# Editing a minibinder against UPF0235 protein ADN00_00080

A valine stood between acidic and nonpolar neighbors on the strands of UPF0235 protein ADN00_00080, from Chloroflexota, where a 76-residue minibinder was modelled. All structures and binding effects described here were computed, and none was measured.

Target sequence: MKSNSPKFKDGKTGVALTVRVTPRSKKNEIVEILDDGTLKIRLTAPPLEGRANKVLIQFLAEVLSVSESRIDIVAGETGRNKLVTIEDMDAKDLQARISLALGVKKD

Starting binder: PTPRELFERAIEIFEENRDGRNPGEFKRLFAQFVEAVRALENPSEEERRENREAQERLTQLYILQRRARRRLDAAQ

That valine, target V74, and nearby L83 lay against F30 of the binder's helix 2. Helix 3 covered target T13 to A16 and reached acidic D72, E87 and D88. Each candidate was compared with the reference, the best design so far, initially the starting binder.

## E35->Q and R38->K

E35->Q with R38->K was predicted to leave binding about the same. On helix 2, Q35 lost a faint contact with target G76, while K38 traded one with N81 for packing on T18 and a salt bridge to D36. The pose shifted and binder K27 lost its salt bridges, perhaps cancelling the gains.

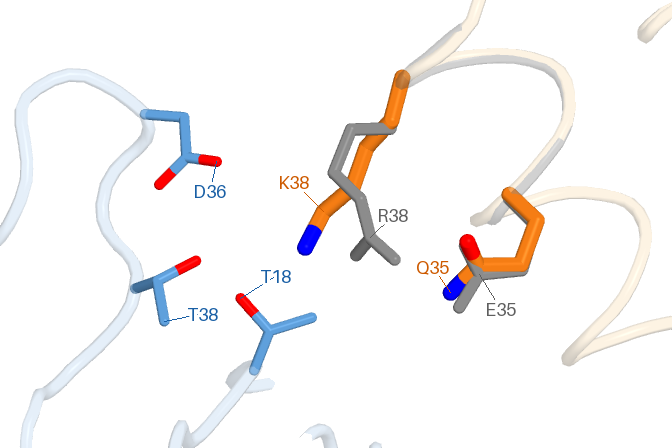
R38->K and E35->Q near target T18, D36 and T38, with the old binder laid onto the new pose, old side chains gray, new ones orange and target residues blue. Each close-up shows one of several predicted models, with close polar atoms joined by dashes; only those that persist from model to model count as bonds in the text.

## Q60->V and R67->K

Q60->V with R67->K was predicted to boost binding. On helix 3, Q60 had hydrogen-bonded to target T13 and the G14 backbone; V60 instead packed against F8 and T13. K67 preserved the salt bridge to target D88. Nonpolar packing may have helped, but neither edit was tested alone. Both entered the reference.

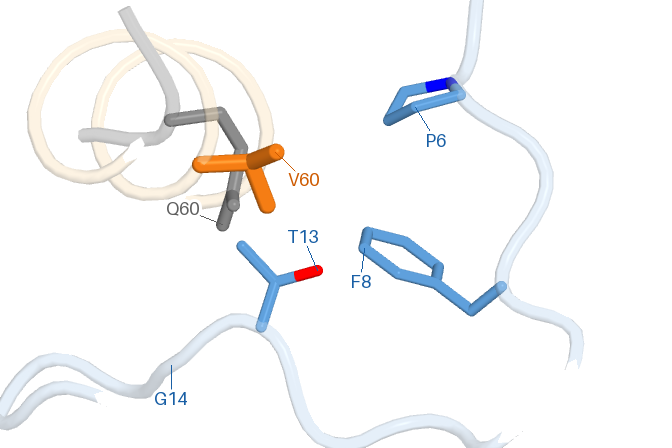
Q60->V beside target P6, F8, T13 and G14.

## V60->L and R70->H

The edits V60->L and R70->H were predicted to diminish binding. L60 kept target T13 but lost F8. Further along helix 3, R70's salt bridge to target E87 became a hydrogen bond from H70. Histidine is usually uncharged, so weaker attraction was one plausible cause.

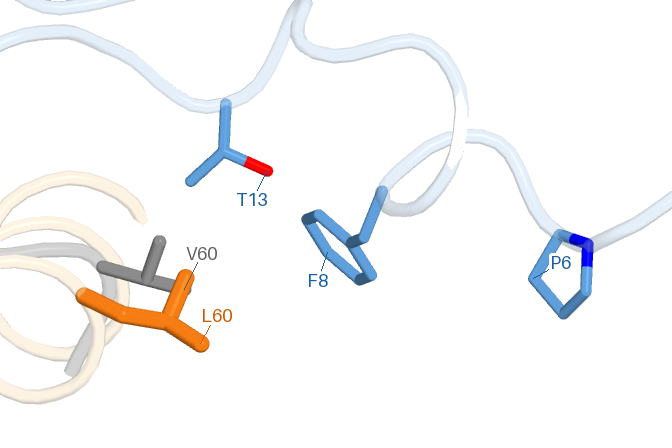
V60->L beside target P6, F8 and T13.

## I11->L and V60->Q

Little change in binding was predicted for I11->L with V60->Q. Position 11, on helix 1, made no lasting target contact in either form. In a shifted pose, Q60 replaced valine's packing with a hydrogen bond to the target's G14 backbone, suggesting that valine was not essential.

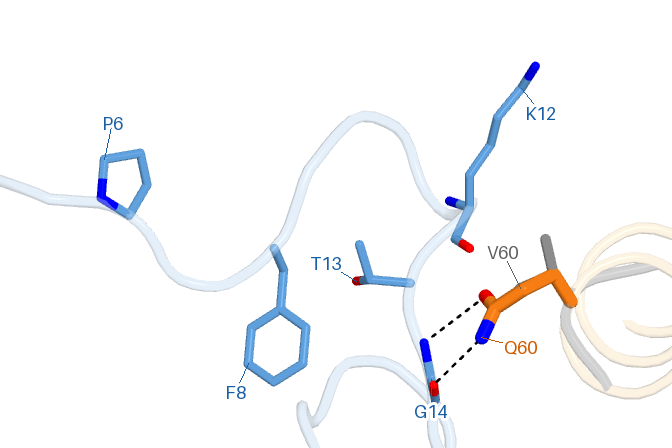
V60->Q beside target P6, F8, K12, T13 and G14.

## E53->D and I63->E

E53->D with I63->E was predicted to diminish binding sharply. Neither residue at 53, on helix 3, engaged the target. I63 had packed against target T13, G14, T85 and E87; E63 hydrogen-bonded to T85 but brought negative charge close to E87. Repulsion and lost packing probably contributed, and the pose moved.

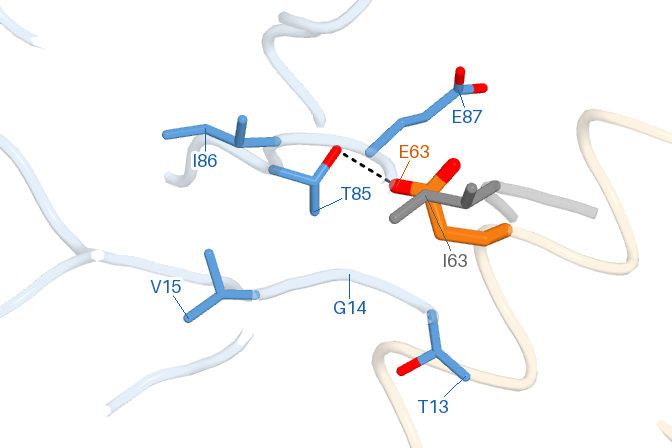
I63->E beside target T13, G14, T85 and E87.

## E50->Q and R70->I

A large loss of binding was predicted for E50->Q with R70->I. Position 50, on helix 3, had no stable target contact before or after. I70 had none either, whereas R70 had paired with target E87. The missing salt bridge was the likelier cause.

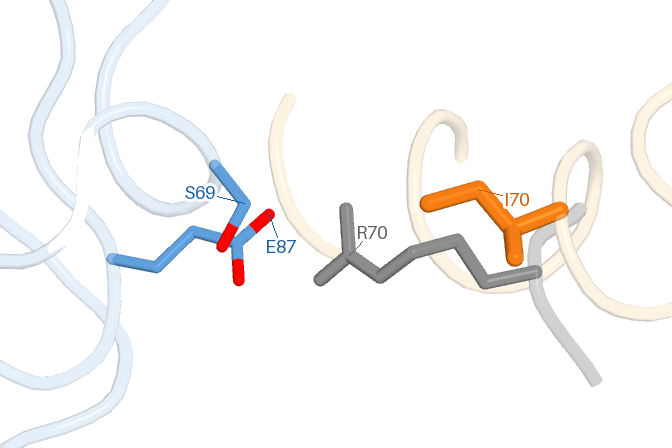
R70->I near target S69 and E87.

## F30->L and R38->H

Together, F30->L and R38->H were predicted to diminish binding greatly. H38, like arginine, only grazed target N81. L30 still met target V74 but no longer L83, suggesting that the larger phenylalanine ring was needed to span this nonpolar patch.

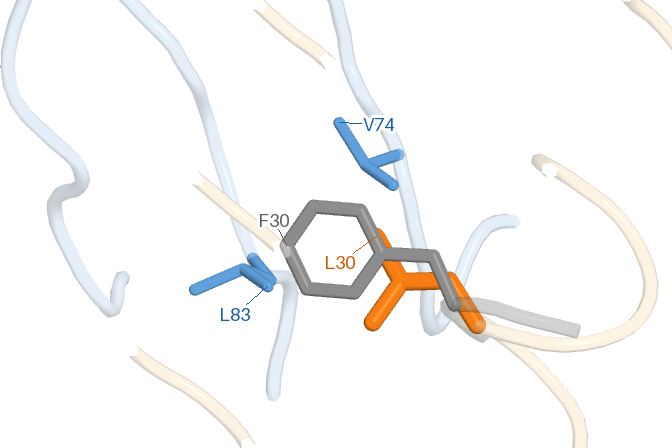
F30->L beside target V74 and L83.

## F30->L and Y62->L

Pairing F30->L with Y62->L was predicted to diminish binding severely. L30 again missed target L83. On helix 3, Y62 had hydrogen-bonded to target D72 and packed against D72, V74 and T85; L62, lacking a polar group, retained only V74. Either lost ring could have mattered.

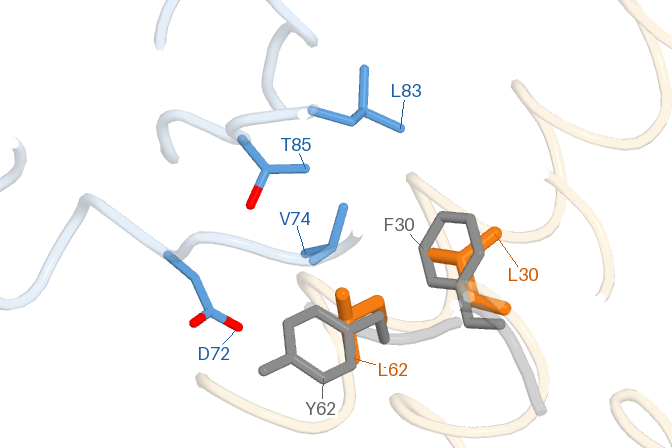
Y62->L and F30->L beside target D72, V74, L83 and T85.

## R4->M and Y62->K

R4->M with Y62->K was predicted to diminish binding drastically, and the binder could not be placed reliably. R4, on helix 1, had merely brushed target M1, so losing Y62 seemed more consequential. Lysine might complement target D72 but suit nonpolar V74 poorly, though no dependable contacts were available to check this.

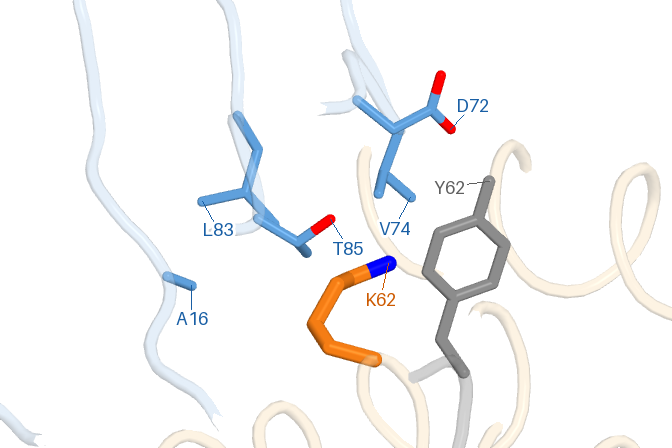
Y62->K laid onto the earlier design's pose, beside target D72, V74, L83 and T85.

## R57->M and R66->L

The candidate with R57->M and R66->L was predicted to diminish binding. On helix 3, M57 exchanged a marginal contact with target S5 for packing on P6. R66 had formed salt bridges with target D72 and E87 and a hydrogen bond to the S69 backbone; L66 scarcely reached E87. These losses apparently outweighed the new packing.

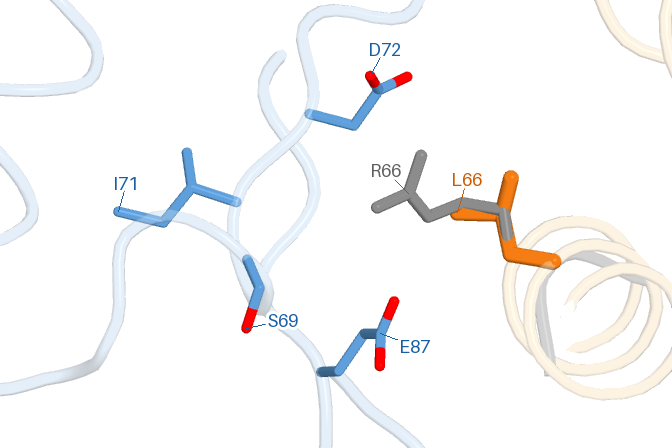
R66->L near target S69, I71, D72 and E87.

## F30->D and R38->Q

F30->D with R38->Q was predicted to diminish binding steeply, leaving no trustworthy pose. R38 had made little contact, whereas F30 had covered target V74 and L83. A short, charged aspartate would be costly to bury there, which may explain the result.

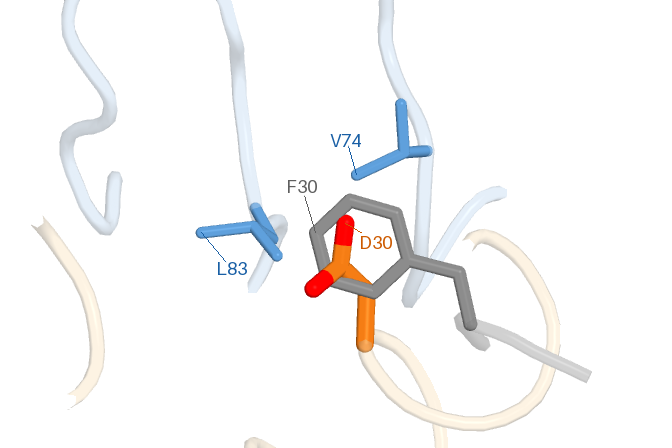
F30->D near target V74 and L83.

## R38->W and E56->M

R38->W with E56->M was predicted to boost binding. Where arginine had just skimmed target N81, W38 packed against A75, N81, K82 and L83, and binder V34 also reached L83. Position 56, on helix 3, formed no persistent contact either way. The broad tryptophan ring was thus the likelier contributor. Both edits joined V60 and K67 in the reference.

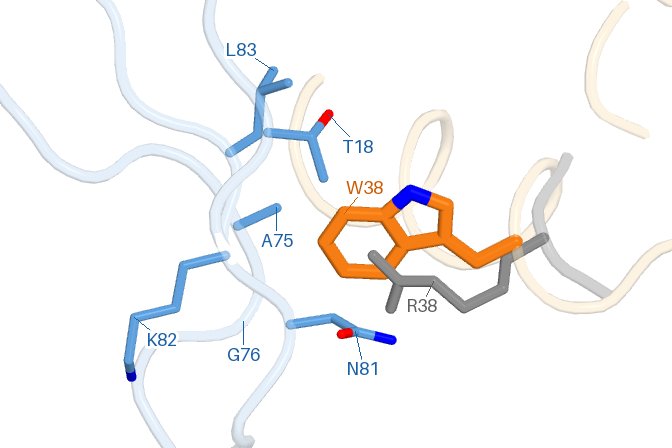
R38->W beside target A75, N81, K82 and L83.

## A31->M and I63->E

For A31->M with I63->E, the prediction was greatly diminished binding. M31, on helix 2, added target V74 to alanine's contact with A75. E63 kept isoleucine's packing and hydrogen-bonded to target T85, but again sat near E87, whose salt bridge with binder R66 disappeared. Like-charge repulsion fitted both E63 candidates.

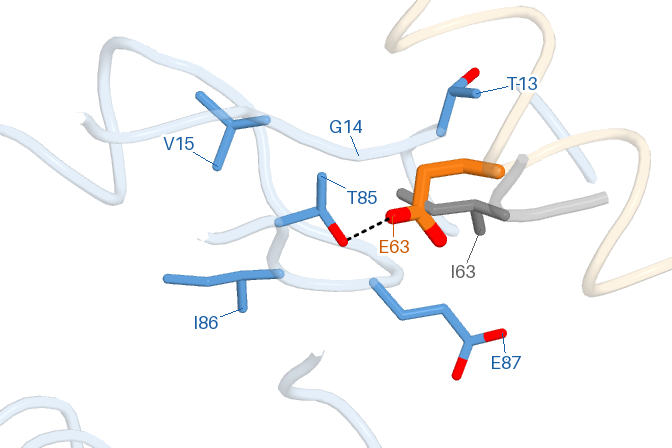
I63->E beside target T13, G14, T85 and E87.

## W38->R and K67->R

The reversions W38->R and K67->R were predicted to diminish binding. R67 added a salt bridge to target E87 while keeping D88. R38, however, held only target N81, and binder V34 lost L83. This supported a role for tryptophan's packing without isolating it.

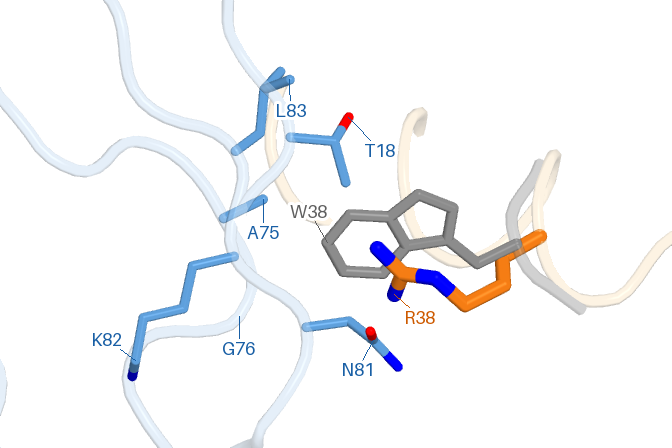
W38->R beside target A75, N81, K82 and L83.

## Q55->L and V60->Q

Predicted binding held roughly steady with Q55->L and V60->Q. On helix 3, L55 rested on target L83 as glutamine had, although binder F30 lost that contact. Q60 kept the packing on target T13 and added hydrogen bonds to T13 and the G14 backbone. The reference was retained.

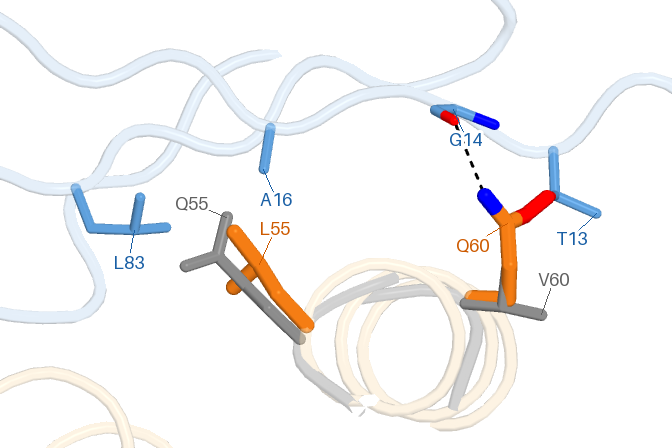
V60->Q and Q55->L beside target T13, G14, A16 and L83.

## V60->Q and Y62->H

V60->Q with Y62->H was predicted to make little difference to binding. Q60 only brushed target K7 and T13. H62 preserved the hydrogen bond to target D72 and packed against V74 and T85, suggesting that another polar ring could replace tyrosine. Neither edit was carried forward.

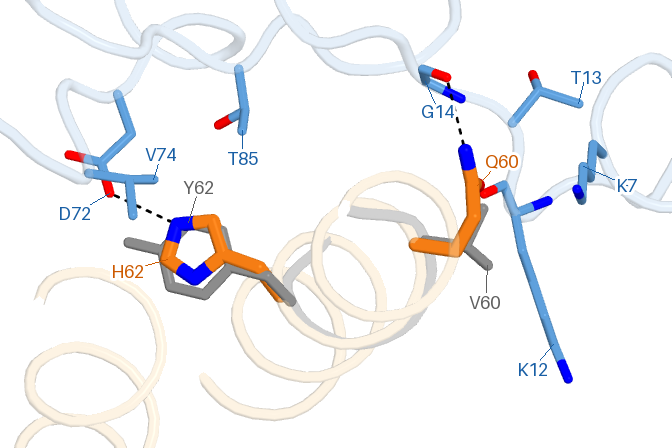
Y62->H and V60->Q beside target K7, T13, D72, V74 and T85.

## What the target favored

The best design carried R38->W, E56->M, Q60->V and R67->K. It had a confidently modelled interface and was predicted to bind better than the starting binder.

Final binder: PTPRELFERAIEIFEENRDGRNPGEFKRLFAQFVEAVWALENPSEEERRENREAQMRLTVLYILQRKARRRLDAAQ

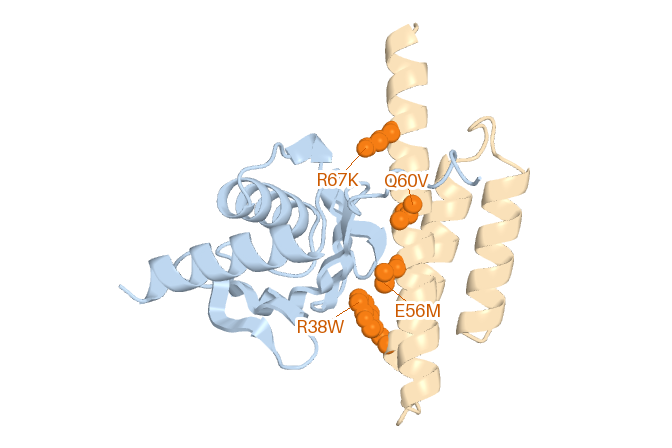
The whole final complex, with the target pale blue, the binder pale orange and side chains differing from the start as orange spheres.

Because edits came in pairs, preferences at single positions remained inferences. The predictions favored large rings on helix 2: F30 across target V74 and L83, and W38 over A75 and N81 to L83. On helix 3, they favored a hydrogen-bonding ring, tyrosine or histidine, at 62 beside target D72, and nonpolar I63 near T13 and G14. Arginines at binder 66 and 70 suited target E87, while K27 and K67 supplied positive charge for D72, E77 and D88. Binder position 60 accepted valine or glutamine.

The predictions argued against a smaller or acidic residue at binder 30, leucine or lysine at 62, glutamate at 63, and removing the positive charge at 66 or 70.